Side-chain changes in a nanobody against a Bacillales monooxygenase

The target is a monooxygenase from Bacillales: MIITHAELQVNPAKEEEFLAEIRTLIAASKQEEGNVDYSLKRDVENPNHFTMIEMWKDMDAVQSHNNSEHFKAFGAKAQAFLAGPLAVRMFEGQELKLS

The starting nanobody, numbered sequentially along its chain, is: DVQLVESGGGLVQPGGSLRLSCAASGRTFSLKAMGWFRQAPGKEREFIGAILLLPGFKYYAVSEKGRFTISRDNSKNTLYLQMNSLRPEDTAVYYCAAGRSGTYYDDADEYDYWGQGTLVTVSS

Co-folded model of the target and the binder:
């Protein structure tokens, strides 16, 4: 499983527009076959900072997402909403099932 | 290590276009970002734009106003800079850079590898 943290610094004057666009992205991304989870979190300590937490079956699913029309459409608009460049951290792992 | 070689610089008239290439070789699997910078005589190095290799996200300096486009070959470690509507103030040495960090890639200090540069001269 691939876990992605995509960190977004959002221009506060553009937050409403950002949230409208990101909701479209989330809905479409959750429909992808290889998607396990796709959710946006706000940083309580820095409320203009968000992290998209993504979980993908494998790297092929990540590549399919990166080439998708819904991701490209968001990417084409993203600089208008962001106060800085998108930052991405990727991890490989598996959910622990303790029992 | 990683080696970067820029090409495509030269003399161009105002209003013209030019496409720069940056070929990356060596241990390129460790790279997370590639970017373009420029330095005009007597000025500090200026960020033009960069691509975060995964997920392919592009980020441009606000001052470029849509005149420059970054792209890369899907199966190659080659970065391109398409420059349109060139002006005399675009005259500079253009540098390709590559880094192992996925953050702050609009900051030159975050880049581990640099090309030697290619000169672009915009003159009538």
């Amino acid at each position: 499983m691939i876990i992605t943290h995509a960190e977004l610094q959002v221009n506060p004057a553009k937050e409403e527009e950002f949230l409208a666009e990101i909701r479209t992205l989330i809905a479409a991304s959750k429909q992808e076959e290889g998607n396990v989870d796709y959710s946006l979190k706000r940083d309580v300590e820095n409320p203009n900072h968000f992290t998209m937490i993504e979980m993908w079956k494998d790297m092929d699913a990540v590549q399919s997402h990166n080439n998708s029309e819904h991701f490209k459409a968001f990417g084409a608009k993203a600089q208008a909403f962001l106060a800085g460049p998108l930052a991405v951290r990727m991890f490989e792992g598996q959910e622990l099932k303790l029992s | 290590d990683v080696q970067l070689v820029e090409s495509g610089g030269g003399l161009v008239q105002p209003g013209g276009s030019l496409r720069l290439s940056c070929a990356a070789s060596g241990r390129t699997f460790s790279l997370k970002a590639m970017g373009w910078f420029r330095q005009a005589p007597g000025k500090e190095r200026e960020f033009i734009g960069a691509i975060l290799l995964l997920p392919g996200f592009k980020y441009y300096a606000v001052s470029e106003k849509g005149r420059f486009t970054i792209s890369r070959d899907n199966s190659k470690n080659t970065l391109y800079l398409q420059m349109n509507s060139l002006r005399p103030e675009d005259t500079a040495v253009y540098y390709c850079a590559a880094g192992r960090s996925g953050t702050y890639y609009d900051d030159a200090d975050e880049y581990d590898y640099w090309g030697q540069g290619t000169l672009v001269t915009v003159s009538s």

All structures and binding changes here are computed predictions, not laboratory measurements.

The first design changes threonine 103 to tyrosine and aspartate 106 to valine in the binder's CDR3 loop, and is predicted to bind better. Thr103 touches only the target's Ala87, whereas the larger Tyr103 also reaches Val88 and Arg89 and hydrogen bonds to Glu7. Val106, like the aspartate, rests on the target's Pro85. The tyrosine's reach may help, though either substitution could be responsible. This becomes the incumbent, the design on which further substitutions are made.

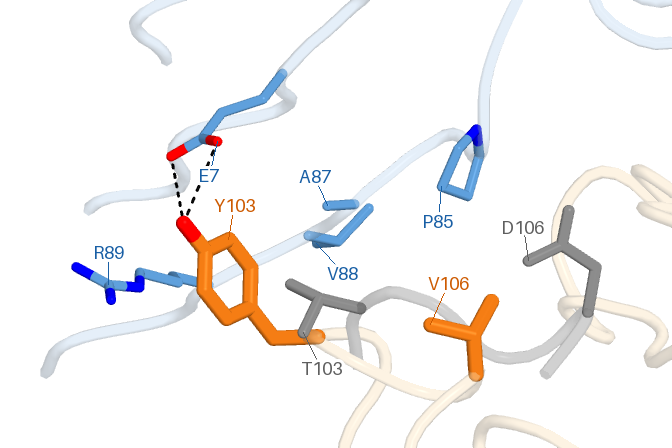
Threonine 103 to tyrosine and aspartate 106 to valine, with old side chains gray, new ones orange, and target Glu7, Pro85, Ala87, Val88 and Arg89 blue. Dashes in these pictures mark polar contacts in a single prediction; the discussion ignores those that don't recur across predictions.

Changing lysine 58 to histidine and tyrosine 103 to glutamate makes the predicted grip far looser. No reliable pose emerges. Glutamate may be repelled by the target's Glu7, but Lys58, whose backbone bonds to the target's Gln79, changes too.

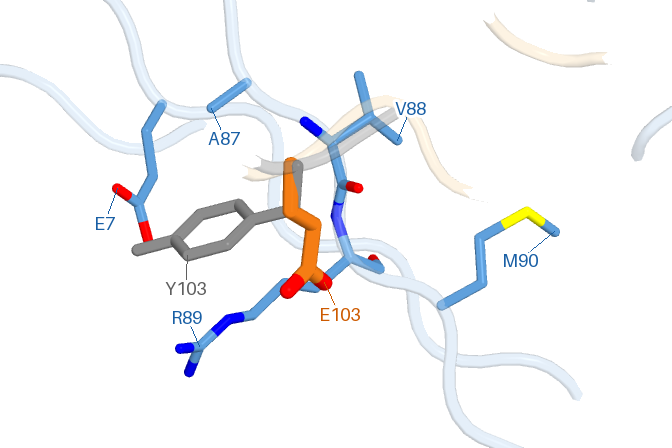
Tyrosine 103 to glutamate, overlaid on the earlier pose near target Glu7, Ala87 and Arg89.

With proline 55 changed to glutamine in CDR2, the binder is expected to hold the target more firmly. Proline lies against the target's Phe71, Gly75 and Leu86; glutamine keeps Phe71 and trades the others for Val88. Next door, the binder's Leu54 gains a backbone hydrogen bond to the target's Asn66. A longer, more flexible residue may let the loop settle better. Gln55 is carried forward.

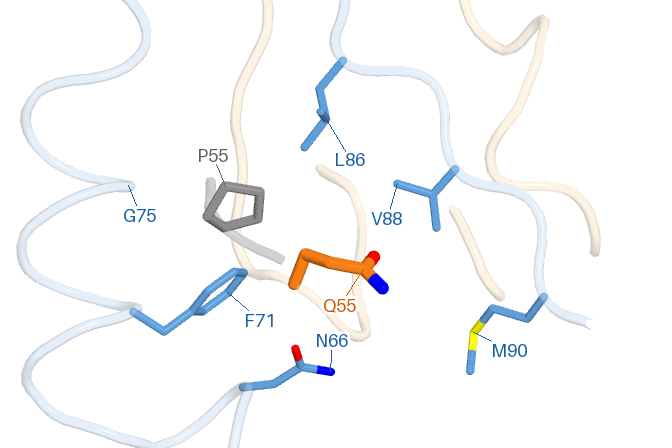
Proline 55 to glutamine, near target Asn66, Phe71, Leu86 and Val88.

The next design changes leucine 52 to methionine, leucine 54 to tyrosine, glutamine 55 to phenylalanine and tyrosine 103 to aspartate. It is predicted to be much less able to bind, and it docks differently. The new rings both meet the target's Phe71 and Leu86, and Tyr54 hydrogen bonds to its Glu54. However, Met52 has no stable partner, and Asp103 touches the target's Pro85 in place of Glu7, Ala87 and Arg89. The added aromatic packing apparently cannot compensate.

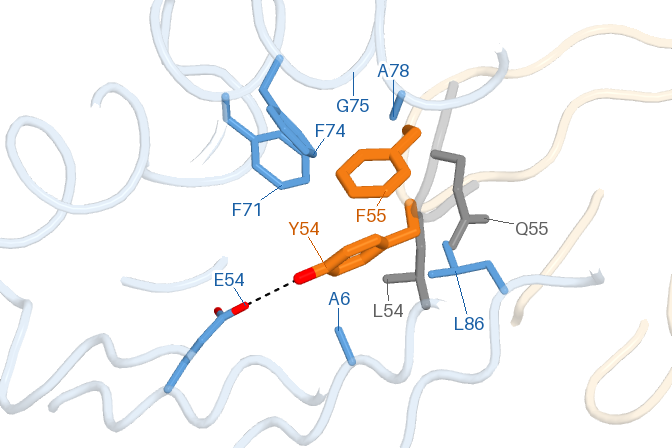
Glutamine 55 to phenylalanine and leucine 54 to tyrosine near target Glu54, Phe71 and Leu86, with the old binder overlaid on the new pose.

Changing tyrosine 59 to arginine leaves the modelled grip far looser. The tyrosine lies against the target's Gly84 and Pro85, while the variant cannot be placed with confidence. Aromatic rings stack well on proline and exposed backbone, so a flexible, charged chain is probably a poor replacement.

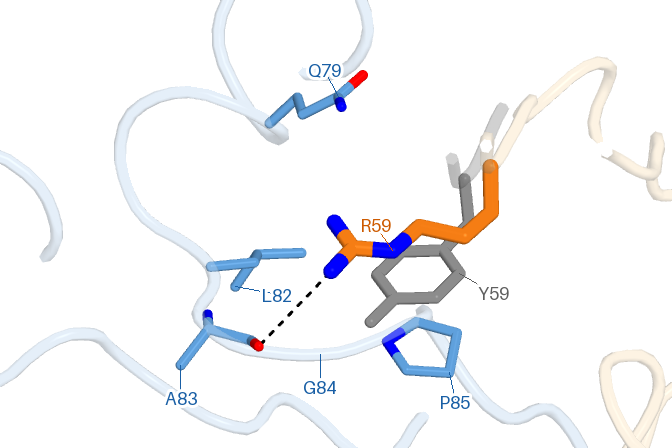
Tyrosine 59 to arginine, near target Gln79, Gly84 and Pro85.

With phenylalanine 57 to methionine, glycine 102 to proline, tyrosine 103 to methionine and tyrosine 105 to phenylalanine, the binder is predicted to hold much less firmly. Its pose is uncertain. Proline lacks an amide hydrogen and may disrupt Gly102's backbone pairing with the target's Val88, while Phe105 lacks the hydroxyl that bonds to the target's Leu86. No substitution can be blamed individually.

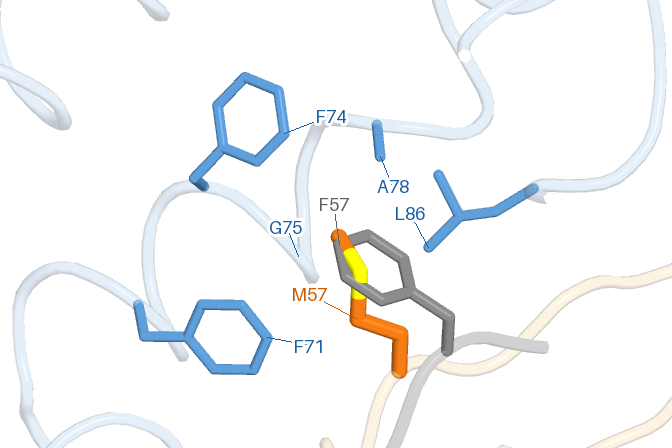
Phenylalanine 57 to methionine, near target Phe71, Ala78 and Leu86.

Changing glutamine 55 to valine is expected to leave the binder far less able to bind. Valine still touches the target's Phe71 but not Val88, and the binder's Leu54 loses its backbone bond to the target's Asn66. A short side chain that branches near the backbone may suit this loop poorly.

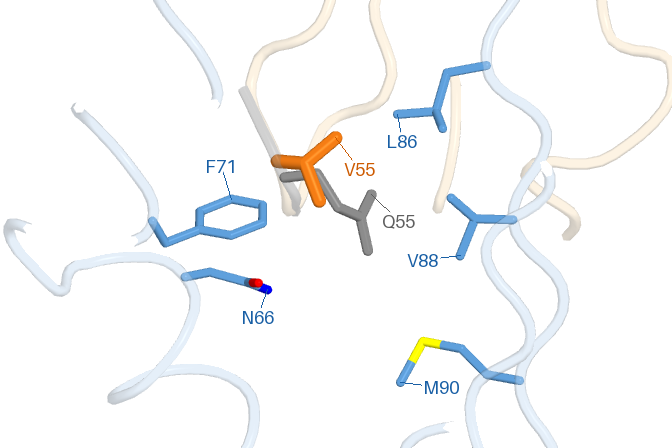
Glutamine 55 to valine, near target Asn66, Phe71 and Val88.

After changing tyrosine 59 to methionine and glycine 102 to isoleucine, the computed grip is much looser. There is no dependable pose to inspect. Removing the ring from the target's Gly84 and Pro85 is a plausible cause, as with arginine, although isoleucine could also disturb the backbone bond to its Val88.

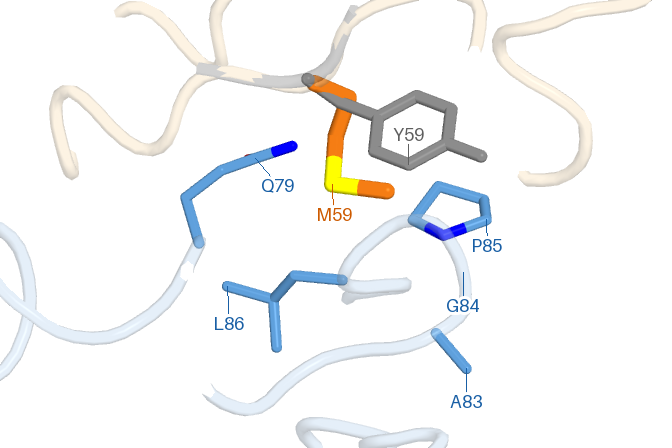
Tyrosine 59 to methionine, overlaid on the earlier pose near target Gly84 and Pro85.

With tyrosine 59 to phenylalanine and tyrosine 103 to glutamate, the predicted hold is far weaker. The binder finds no convincing position, despite keeping a ring at 59. The missing hydroxyl might matter, but so might an acid near the target's Glu7.

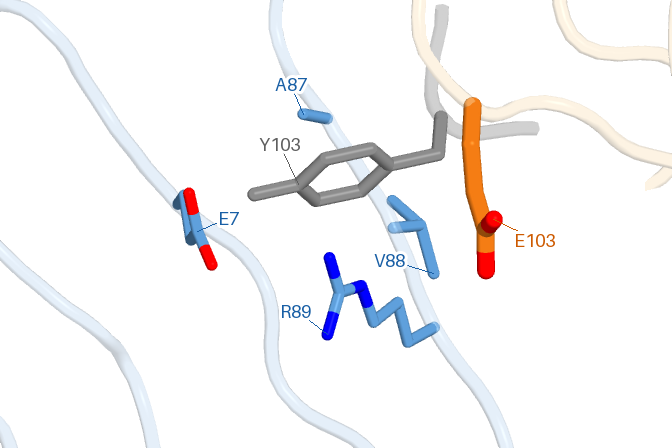
Tyrosine 103 to glutamate, overlaid on the earlier pose beside target Glu7, Ala87, Val88 and Arg89.

Changing tyrosines 104 and 105 to phenylalanine is predicted to leave the binder less able to bind. Residue 104 only grazes the target either way. Phe105 stays on the target's Pro85 but loses the packing and hydrogen bond to Leu86, which the binder's Leu52 also leaves. New contacts from the binder's Tyr59 and Tyr60 to the target's Gln79 seem not to offset this, suggesting that engaging Leu86 matters.

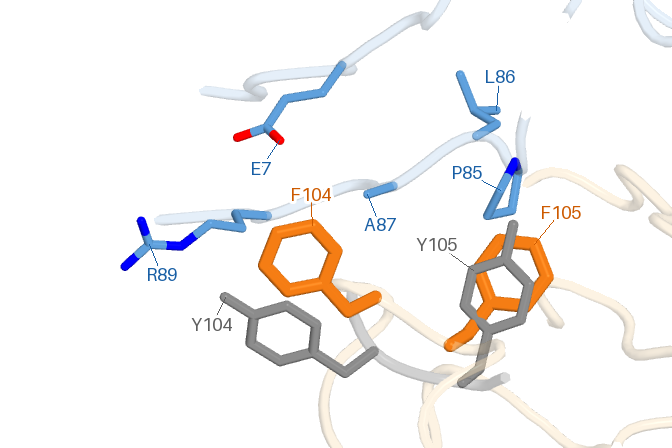
Tyrosines 104 and 105 to phenylalanine, near target Pro85, Leu86, Ala87 and Arg89.

Changing lysine 58 to isoleucine and glycine 102 to phenylalanine makes the modelled grip tighter. Residue 58 merely brushes the target's Gln79 before and after. Phe102 keeps the backbone bond to the target's Val88 and lays a ring over Val88 and Met90. Elsewhere, the binder gains contacts with the target's Met59 and Gln79, while its own Gln55 and Leu52 give some up. Covering hydrophobic surface that glycine cannot reach is a likely explanation, though not separately tested. Both substitutions join the incumbent.

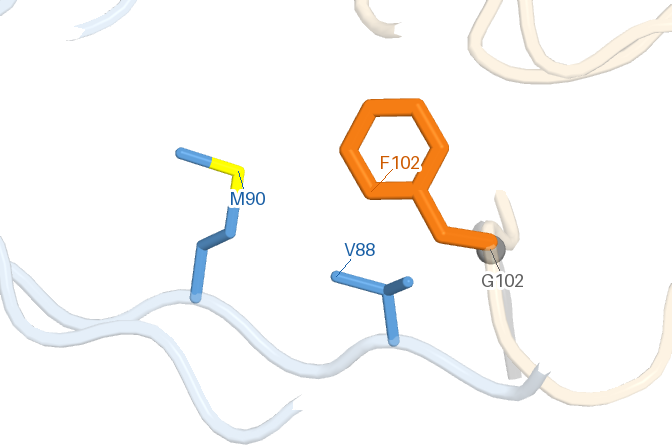
Glycine 102 to phenylalanine, near target Val88 and Met90.

With phenylalanine 57 to leucine, tyrosine 104 to threonine, tyrosine 105 to serine and valine 106 to glutamate, the binder is expected to hold more firmly. Residue 57 shifts from the target's Ala78 and Leu86 to Phe71. Residue 104 gives up a hydrogen bond to the target's Arg89 and now bonds to the Leu86 backbone through both backbone and side chain. That may replace the bond from Tyr105, since Ser105 and Glu106 only skim the target's Pro85. The binder's Tyr59 also spreads onto the target's Leu82 and Leu86, while its Leu54 loses the bond to target Asn66. All four substitutions are kept, with their separate contributions unknown.

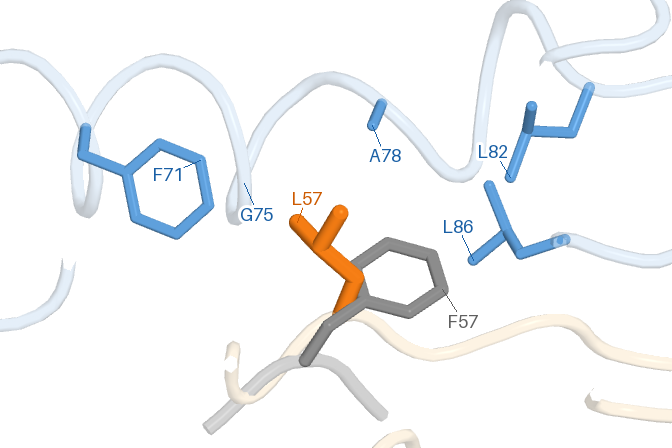
Phenylalanine 57 to leucine, near target Phe71, Ala78 and Leu86.

Changing glutamine 55 to alanine and isoleucine 58 to leucine is predicted to leave the binder far less able to bind. No trustworthy pose results. Ile58 has little contact to lose, so shortening Gln55, which rests on the target's Phe71, is the likelier cause, in keeping with the valine result.

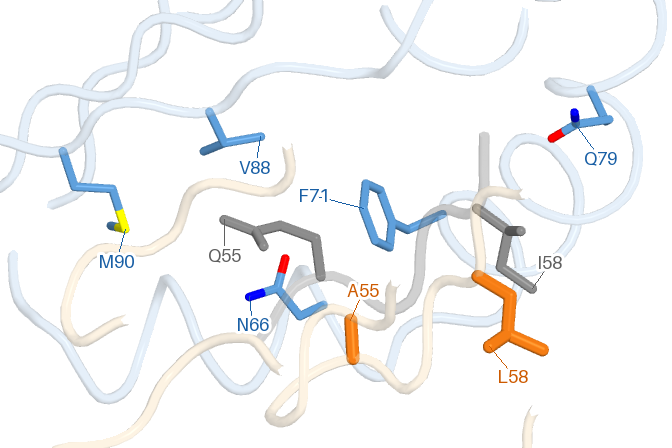
Glutamine 55 to alanine and isoleucine 58 to leucine, near target Phe71 and Gln79.

After changing isoleucine 58 to tryptophan and tyrosine 103 to glutamate, the computed grip is looser. Tryptophan, for all its bulk, stays as peripheral as isoleucine. The incumbent's Tyr103 now covers the target's Pro85 and Ala87, and glutamate keeps only Ala87. The binder's Tyr59 also leaves the target's Leu86. Reduced packing may outweigh a restored hydrogen bond to the target's Asn66.

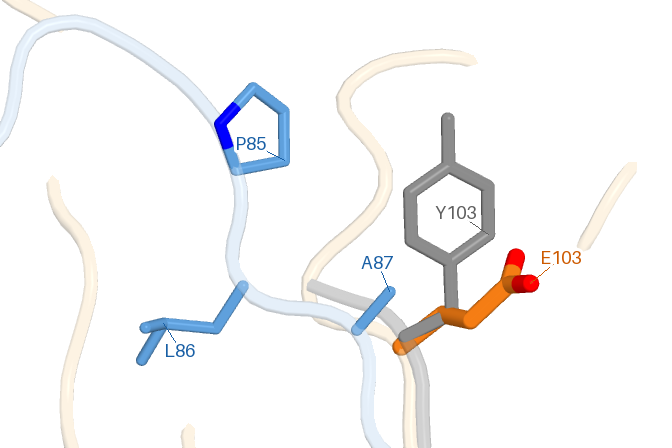
Tyrosine 103 to glutamate, near target Pro85, Leu86 and Ala87.

With isoleucine 58 to asparagine, tyrosine 59 to valine, phenylalanine 102 to tyrosine and glutamate 106 to glutamine, the predicted hold is much weaker. The pose is unresolved. Valine probably cannot span the target's Leu82, Gly84, Pro85 and Leu86 as tyrosine does, and a hydroxyl at 102 may be unwelcome beside the target's Val88 and Met90.

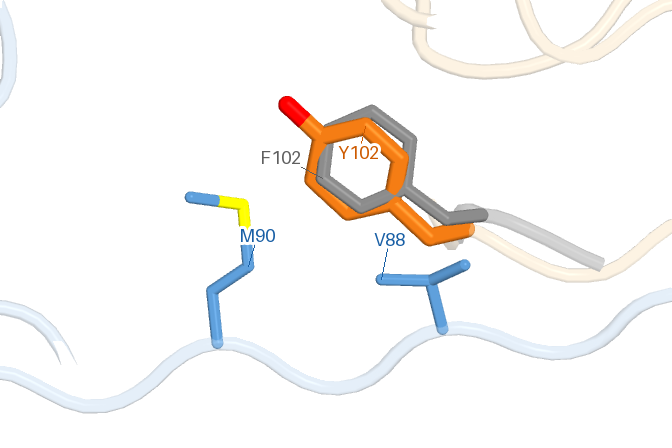
Phenylalanine 102 to tyrosine, overlaid on the earlier pose near target Val88 and Met90.

Changing isoleucine 58 to leucine and tyrosine 59 to glycine is expected to leave the binder far less able to bind. It has no reliable placement. Glycine removes the whole side chain that covers the target loop around Pro85, which probably matters more than exchanging similar residues at 58.

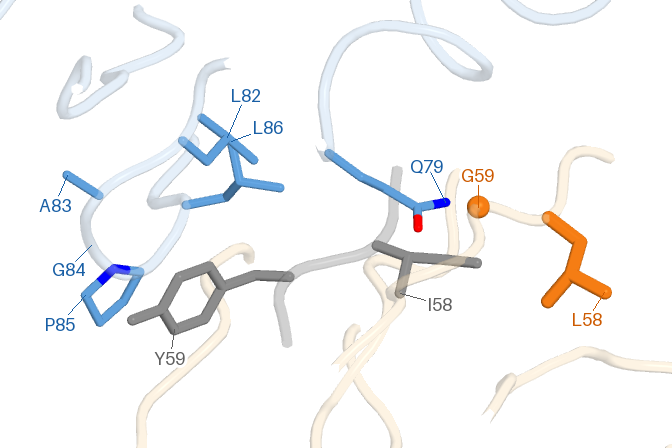
Tyrosine 59 to glycine and isoleucine 58 to leucine, overlaid on the earlier pose near target Gln79, Leu82, Pro85 and Leu86.

Changing leucine 54 to isoleucine, glutamine 55 to tyrosine, tyrosine 59 to isoleucine and phenylalanine 102 to tyrosine makes the modelled grip far looser. This alters the partners of the target's Met90, Phe71, Pro85 and Val88 all at once. Without a credible pose, the contacts cannot single out a cause.

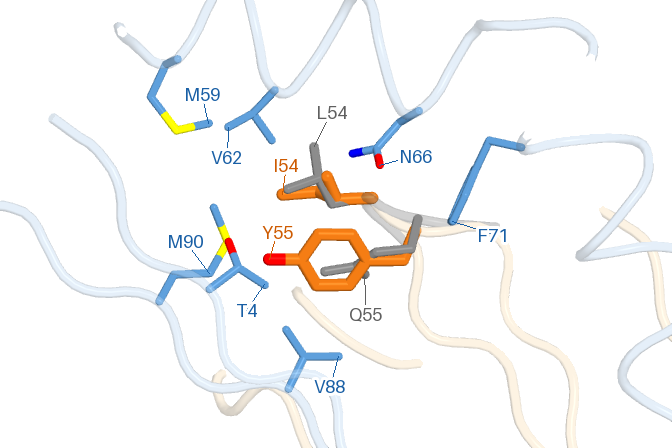
Glutamine 55 to tyrosine and leucine 54 to isoleucine, overlaid on the earlier pose near target Asn66, Phe71 and Met90.

The best design overall carries Gln55, Leu57, Ile58, Phe102, Tyr103, Thr104, Ser105 and Glu106. Its interface is confidently modelled, and it is predicted to bind far better than the starting nanobody: DVQLVESGGGLVQPGGSLRLSCAASGRTFSLKAMGWFRQAPGKEREFIGAILLLQGLIYYAVSEKGRFTISRDNSKNTLYLQMNSLRPEDTAVYYCAAGRSFYTSEDADEYDYWGQGTLVTVSS

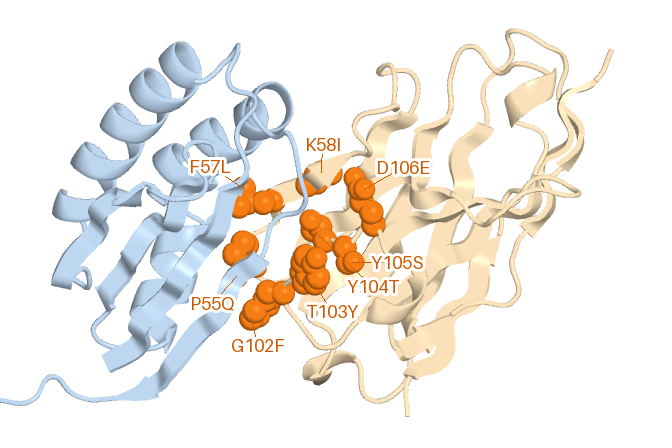
The final complex, with the target pale blue, the binder pale orange and side chains that differ from the start as orange spheres.

The predictions favor a binder that hydrogen bonds to the target's backbone at Leu86 and Val88 and covers the hydrophobic surface nearby. In CDR3, threonine at 104 and phenylalanine at 102 supply those bonds, with the ring covering the target's Val88 and Met90, while tyrosine at 103 covers its Pro85 and Ala87. Each of these arrives alongside other substitutions, so their individual value is inferred. In CDR2, single substitutions support tyrosine at 59, on the target loop around Pro85, and a long, flexible glutamine at 55, against the target's Phe71. Leucines at 52, 54 and 57 add hydrophobic packing.

The predictions disfavor replacing the binder's Tyr59 or putting a short side chain at 55. Designs with an acid at 103 or tyrosine at 102 also fare worse, although neither change is tested alone. Giving up the binder's Tyr105 appears acceptable when another residue takes over its hydrogen bond to the target's Leu86.